Q: The target is the 3-hydroxyacyl-ACP dehydratase of a Bacteroidales bacterium, with this sequence: MLKDDFYSLVEGTCDTEGNYLCKLRLNASHEIYQAHFPGNPITPGACIVQIAKELSELMIDKSIIITEIKNLKFIHVIVPHEFPEVNFQLALTRKEEDEIFSAKVLVFAGEMVFAKCNFCYLTIRG

The starting binder is a nanobody, numbered sequentially along its chain: EVQLQASGGGLVQAGGSLRLSCAASRSIVGKRNMGWYRQAPGKQRELVASILSTGFLMYPDSVKGRFAISRDNAENTVYLQMNSLKPEDTAVYYCNTASPIFGRFWGQGTQVTVSS

Co-folded model of the target and the binder:
């Protein structure tokens, strides 16, 4: 779990449509950044996906299992020193035809887009 | 089954304040995400405040800075402090668990009427 260690949730807004805007503060001193990469800290793509999962779980108030990752794009790297705060925009919905839950995630700061991720998931008893 | 009873509504002049309370029949307030919702006649129900199980607070921009959600886990009660009320805040207010993808049982709401 990366929450409150690799990143912290600083601010959030929501609506009744399942849309969330989460502002996060990255821990630039975290050991992950020392390992990835020495002298050149870059946020790992796997961490971006894990953060999106953890935020989704927090908002729906249930644990989830990601069953499929669609349309995953890493557009620009997140250097934590240059972008100590980043936004995760989540749209959490249920697909009617398959009774599958989905998440659309946009990761950005100001005008800079870092990543886009769509995934499908199942909830587990929480 | 959890029963949620909202209370504290009433008639108030614009600029005024009200404090709403929501008592739950079981110990869930500190364990679940909780939210306040409102519905005006002819409009869709909308979320106006949520408190995550972790204690993190979230508000839509329309009420940010005017409304404050809080909870008392020992009393199993959630509160909504509404300040600087506007006629547009007139609605029936409801409390519930908060989840964007799972429907919940709606208890009785409490009417808030803000006169100009």
């Amino acid at each position: 779990m990366l929450k409150d260690d690799f990143y912290s949730l600083v601010e959030g807004t929501c609506d009744t449509e399942g849309n969330y805007l989460c502002k996060l503060r990255l821990n630039a001193s975290h050991e992950i950044y020392q390992a990835h990469f020495p002298g050149n800290p870059i946020t790992p793509g796997a961490c971006i996906v894990q953060i999106a999962k953890e935020l989704s779980e927090l908002m729906i108030d249930k644990s989830i299992i990601i069953t499929e990752i669609k349309n995953l794009k890493f557009i620009h790297v997140i250097v934590p020193h240059e972008f100590p705060e980043v936004n995760f925009q989540l749209a959490l919905t249920r697909k009617e035809e398959d009774e599958i839950f989905s998440a659309k995630v946009l990761v950005f700061a100001g005008e800079m887009v870092f990543a886009k991720c769509n995934f499908c998931y199942l909830t587990i008893r929480g | 089954e959890v029963q949620l009873q909202a209370s504290g509504g009433g008639l108030v002049q614009a600029g005024g304040s009200l404090r709403l309370s929501c008592a739950a029949s079981r110990s869930i307030v500190g364990k679940r995400n909780m939210g306040w919702y409102r519905q005006a006649p002819g409009k869709q129900r909308e979320l106006v405040a949520s408190i995550l199980s972790t204690g993190f607070l979230m508000y839509p921009d329309s009420v940010k800075g005017r409304f404050a959600i809080s909870r008392d886990n020992a009393e199993n009660t959630v509160y909504l402090q509404m300040n600087s009320l506007k006629p547009e805040d007139t609605a029936v207010y409801y409390c519930n668990t908060a989840s964007p993808i799972f429907g919940r049982f709606w208890g009785q709401g409490t009417q808030v009427t803000v006169s100009s």

Where do they meet?

A: The nanobody's CDR2 and nearby framework lie against the target's stretch from Leu9 to Thr16. CDR1 and CDR2 meet the end of a target helix, around Leu58 and Met59, and the following Asp61. CDR3 reaches the target's Ile60, Leu92 and Phe101. Every structure and binding effect here is a computer prediction rather than a measurement.

Q: What does R104E, in CDR3, do to the starting design?

A: It gives a predicted loss. Neither arginine nor glutamate keeps a steady contact with the target, so any effect is probably indirect. Elsewhere, the binder's Asn33 loses its hydrogen bond to the target's Met59 backbone. The starting design remains the current lead.

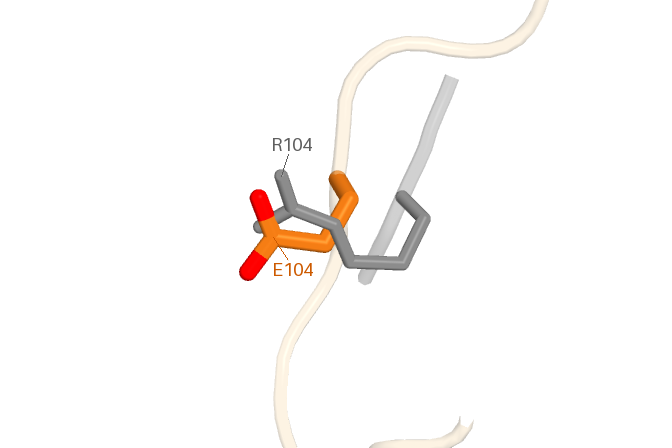
R104E, with no target residue near enough to draw; close-ups show old side chains in gray, new ones in orange and target residues in blue. Here and below, any dashes link polar atoms that lie close in one sampled model; only those that persist from model to model count as bonds in the text.

Q: And G103P, next door?

A: That is a predicted gain, and the candidate becomes the current lead. Glycine has no stable contact, and proline only grazes the target's Arg94, while framework Leu47 gains a backbone hydrogen bond to the target's Thr16. Proline restricts the backbone, so it may help by steadying CDR3.

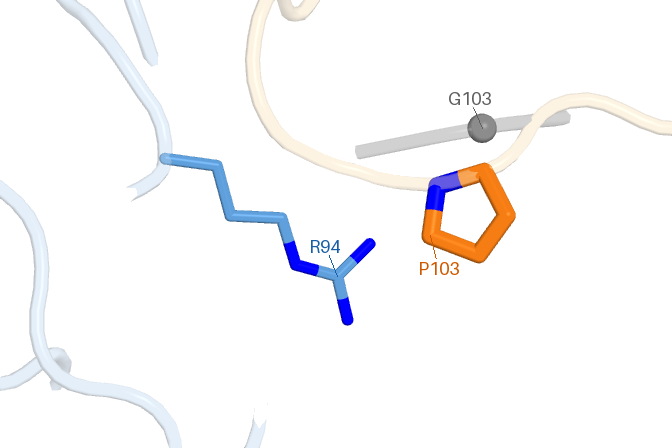
G103P beside the target's Arg94.

Q: How does S53N, in CDR2, compare with the current lead?

A: Predicted binding is about the same, so serine stays. Asparagine turns a faint contact with the target's Asp61 into a hydrogen bond, but the binder's Leu47 loses its bond to Thr16, perhaps offsetting it.

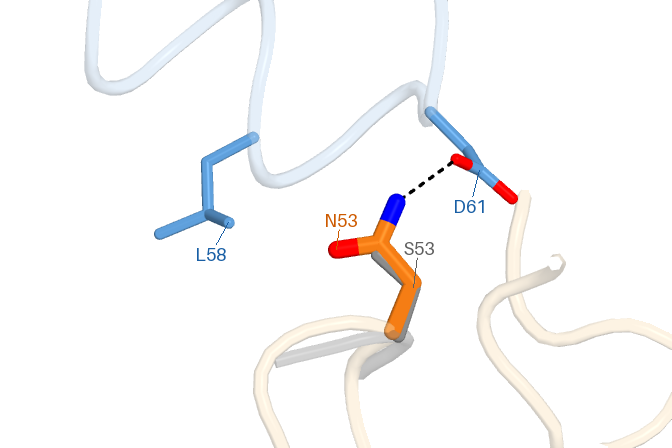
S53N with the target's Leu58 and Asp61.

Q: What about F56L, also in CDR2?

A: A loss is predicted, and phenylalanine is kept. Its ring lies across the target's strand from Leu9 to Gly12, whereas leucine here reaches only Leu9. A broad, flat side chain seems to suit this surface better.

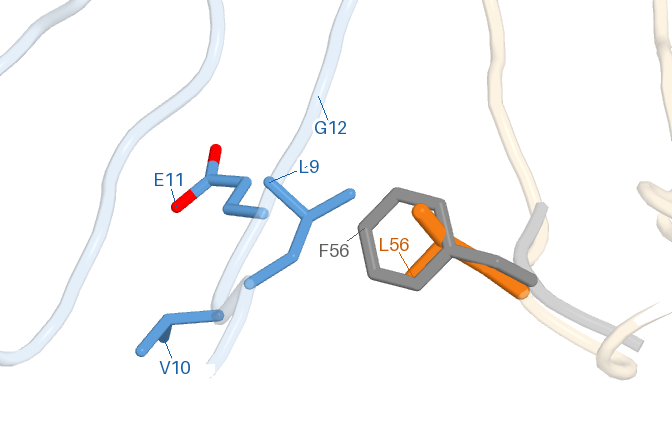
F56L against the target's Leu9, Val10, Glu11 and Gly12.

Q: What happens with R32L, in CDR1?

A: The prediction is essentially unchanged, and the current lead stands. Arginine's salt bridge with the target's Asp61 gives way to a marginal leucine contact. The binder's Ser53 picks up a hydrogen bond to that aspartate, which may compensate.

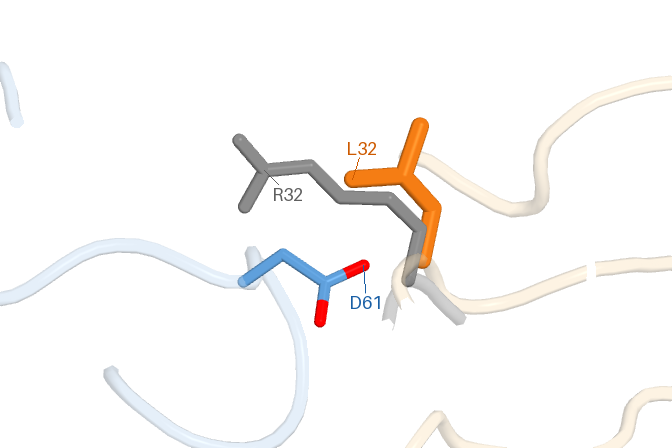
R32L near the target's Asp61.

Q: Suppose T54I in CDR2 comes with S99Q and I101V in CDR3?

A: Together they bring a predicted loss and are dropped. Ile54 rests more fully on the target's Leu58 than threonine does, but Gln99 lacks serine's hydrogen bond to the target's Ile60 backbone. Val101 leans on the target's Arg94, where isoleucine meets Ile60 and Phe101. No one mutation can be singled out.

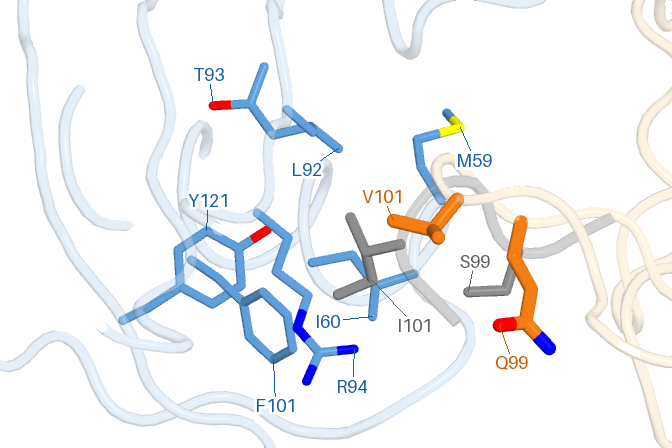
I101V and S99Q among target residues including Met59, Ile60, Arg94 and Phe101.

Q: How does F102D, in CDR3, fare?

A: It earns a predicted gain and joins the current lead. Phenylalanine lies against the target's Lys62 and Thr123, while aspartate forms a salt bridge with Lys62. The binder's Ile101 also gains a backbone hydrogen bond to Arg94. With lysine and arginine nearby on the target, a negative charge plausibly fits better than a hydrophobic ring.

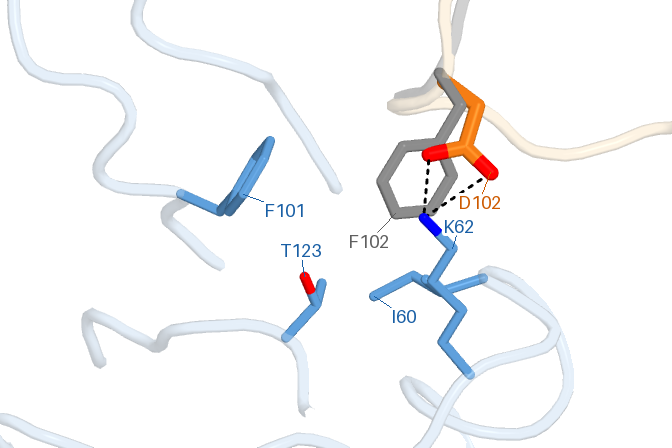
F102D with the target's Ile60, Lys62, Phe101 and Thr123.

Q: And S99H on its own?

A: The predicted loss is large, so serine stays. Serine nestles against the target's Ile60 and hydrogen-bonds to its backbone, but histidine merely brushes Tyr20 and Ile60. The binder's Ile101 also loses its hold on Ile60 and Arg94, suggesting that the bulkier ring displaces the loop.

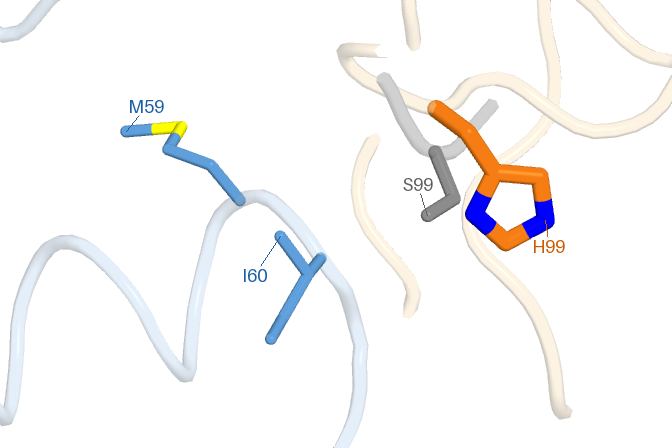
S99H next to the target's Met59 and Ile60.

Q: What of R32W, F56W and P100N, one in each CDR?

A: This candidate suffers a large predicted loss and is set aside. In the current lead, Arg32 is near the target's Asp61, Phe56 covers Leu9 to Gly12, and Pro100 sits against Tyr20, Ile60 and Leu92. The mutant cannot be placed reliably on the target, so there are no new contacts to explain the result.

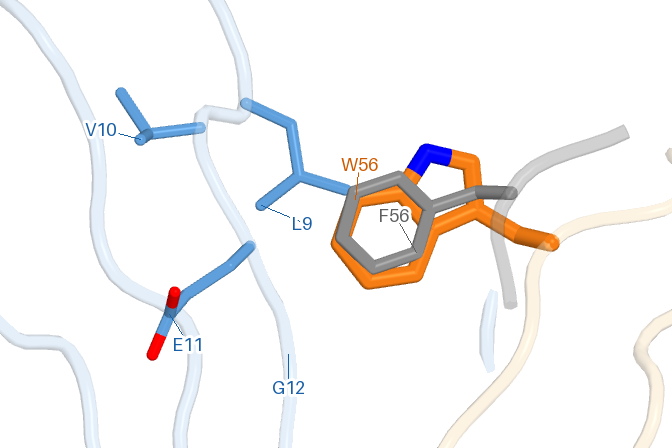
F56W with the target's Leu9, Val10, Glu11 and Gly12.

Q: How about S50R in CDR2, with P100L and I101V?

A: Predicted binding takes a large loss, and none is kept. Serine 50 hardly meets the target's Cys14, whereas arginine hydrogen-bonds to Tyr20 and the Met59 backbone. Leu100 trades proline's Tyr20 contact for the target's Arg94 and Phe101, and Val101 retains only Phe101. Meanwhile the binder's Asn33 loses its bond to Met59, and Leu47 lets go of Cys14 and Thr16. The larger side chains may win their contacts by disturbing others.

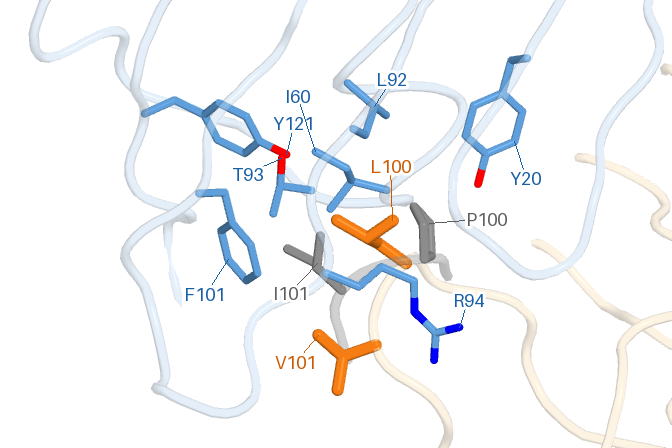
P100L and I101V among target residues including Tyr20, Ile60, Leu92, Arg94 and Phe101.

Q: What comes of L57P in CDR2, with I101V and R104E?

A: The combination yields a predicted gain and becomes the current lead. Pro57, like leucine, only skims the target's Gly12, and position 104 still has no steady partner. Val101 rests on Arg94, giving up isoleucine's contacts with the target's Ile60 and Phe101. The binder's Ser99 loses its hydrogen bond, and Asp102 its bridge to Lys62. These contacts do not explain the gain. Proline may stiffen CDR2, but the credit belongs to the set, even though R104E alone is a predicted loss in the starting design.

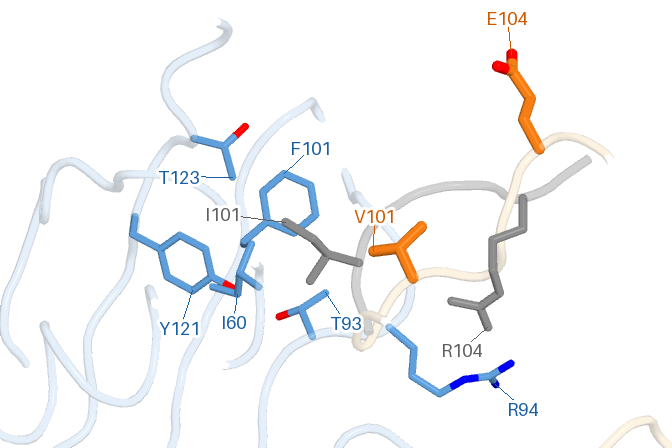
I101V and R104E, with target residues including Ile60, Arg94 and Phe101.

Q: And R32N, S50A and S99R together?

A: They produce a large predicted loss, leaving the current lead in place. Asn32 gives up the salt bridge to the target's Asp61, and Ala50 is as marginal at Cys14 as serine. Arg99 replaces light contacts around the target's Ile60 with a positive charge close to Lys62. Repulsion and bulk there are plausible causes, though neither is isolated.

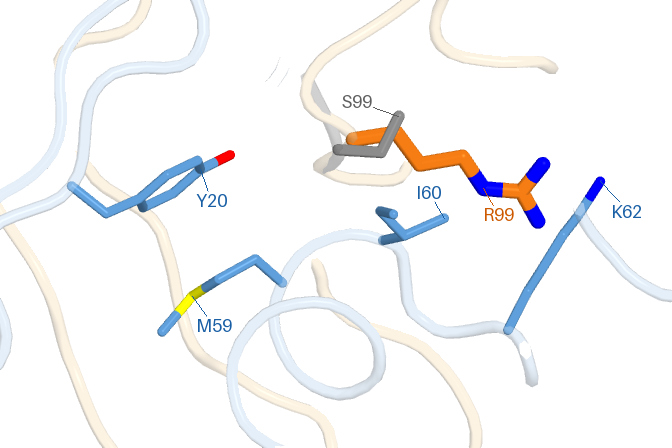
S99R near the target's Tyr20, Met59, Ile60 and Lys62.

Q: What about L52Y, M58L and Y59F, all in CDR2?

A: A large loss is predicted, and they are discarded. In the current lead, Leu52 touches the target's Leu58 and Met59, the binder's Met58 fits among Gly12, Cys14, Tyr20 and Met59, and Tyr59 bonds backbone to backbone with Cys14. No dependable complex emerges for the mutant, so it is unclear which mutation matters.

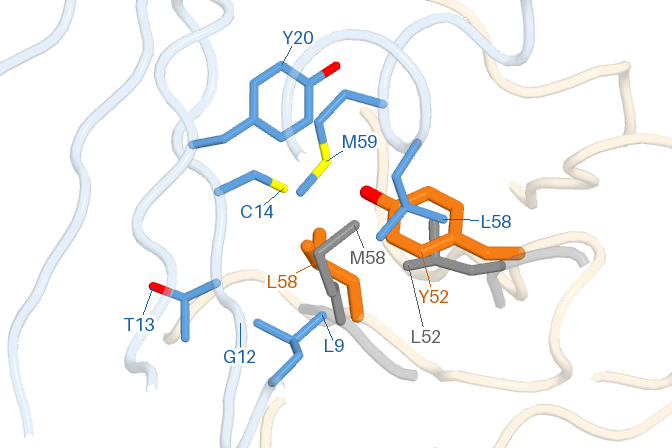
M58L and L52Y with target residues including Cys14, Tyr20, Leu58 and Met59.

Q: What does L52A do alone?

A: It causes a predicted loss, so leucine stays. Alanine still touches the target's Leu58 but no longer reaches Met59, and the binder's Pro100 loses contact with Leu92. A methyl group is probably too small to cover this hydrophobic patch.

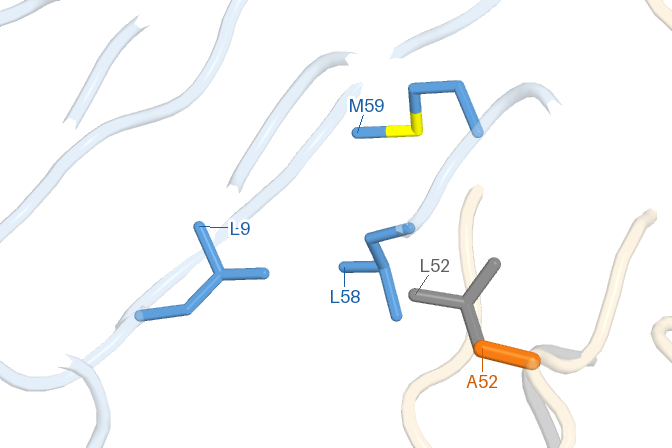
L52A with the target's Leu9, Leu58 and Met59.

Q: How do S50G, F56L and Y59N fare as a group?

A: The result is a predicted loss, and the current lead holds. Gly50 drops serine's slight contact with the target's Cys14. Asn59 lacks tyrosine's backbone hydrogen bond to that residue, and the binder's Leu47 loses Cys14 and Thr16. Leu56 this time keeps the ring's contacts with Leu9, Val10 and Glu11, so the trouble may lie nearer Cys14.

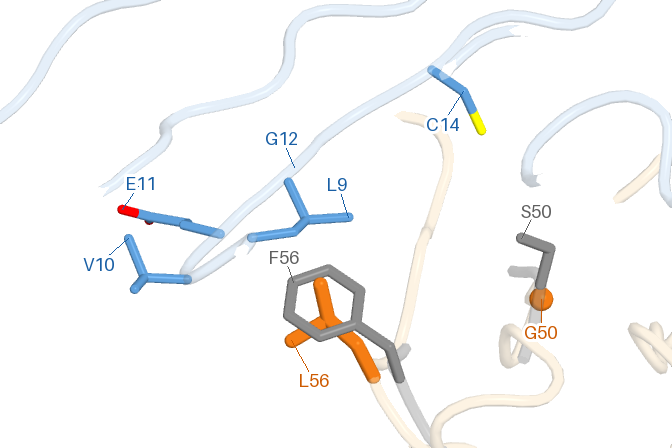
F56L and S50G with the target's Leu9 to Gly12 and Cys14.

Q: And P57I?

A: Isoleucine gives a predicted loss, so proline is retained. Proline's faint contact with the target's Gly12 disappears, as does the binder's Leu47 bond to Thr16, although a few contacts form elsewhere. With so little direct contact, proline probably contributes through the shape of CDR2.

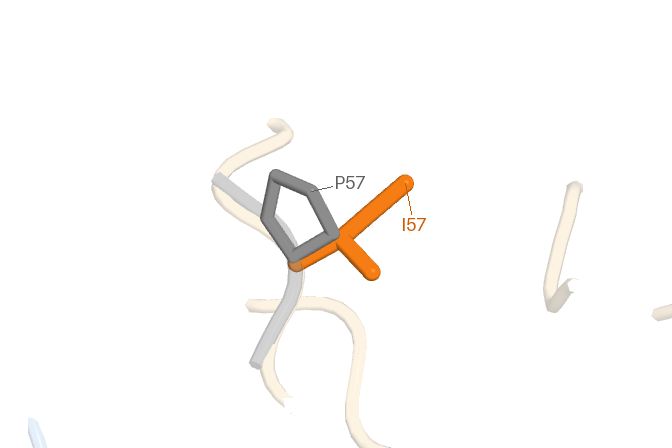
P57I, with no target residue near enough to draw.

Q: What about S53T, P100G and V101M?

A: These come out as a predicted loss and are not adopted. Thr53, like serine, only grazes the target's Asp61, and it also brushes Leu58. Met101 meets the target's Phe101 in place of Arg94. Gly100 forfeits proline's contacts with Tyr20, Ile60 and Leu92 and loosens the backbone, making it a likely but unproven cause.

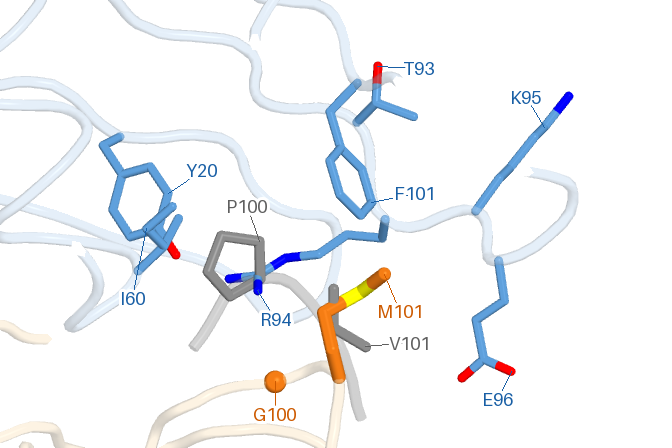
P100G and V101M with target residues including Tyr20, Ile60, Arg94 and Phe101.

Q: Which design is best overall?

A: The current lead, carrying L57P, I101V, F102D, G103P and R104E. It shows a large predicted gain over the start, with a confidently modelled interface in which Asp102 now pairs with the target's Arg94.

Its sequence is: EVQLQASGGGLVQAGGSLRLSCAASRSIVGKRNMGWYRQAPGKQRELVASILSTGFPMYPDSVKGRFAISRDNAENTVYLQMNSLKPEDTAVYYCNTASPVDPEFWGQGTQVTVSS

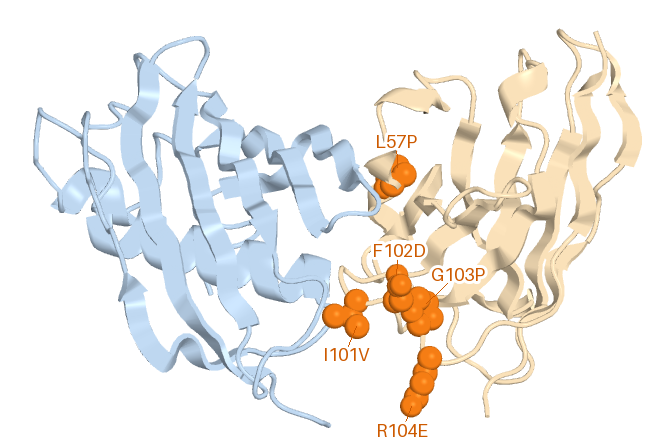
The final complex, with the target in pale blue, the binder in pale orange and side chains that differ from the start as orange spheres.

Q: What does this target want from a binder?

A: The predictions favor hydrophobic cover along its strand and helix end. That means the binder's Phe56 over Leu9 to Glu11, Leu52 against Leu58 and Met59, Met58 between Cys14 and Tyr20, and Pro100 against Tyr20, Ile60 and Leu92. Hydrogen bonds frame this core, from the binder's Leu47 and Tyr59 backbones to the target's Thr16 and Cys14, and from Asn33 to Leu58 and Asp61.

They also favor an acidic residue at binder position 102, near the target's Lys62 and Arg94, and prolines at 57 and 103, probably for loop shape. The binder's Arg32 pairs with Asp61, though leucine does about as well. The changes to avoid are a bulky or positive side chain at 99, smaller ones at 52 or 56, and probably any that sacrifice Pro100's fit or the bonds around the target's Cys14.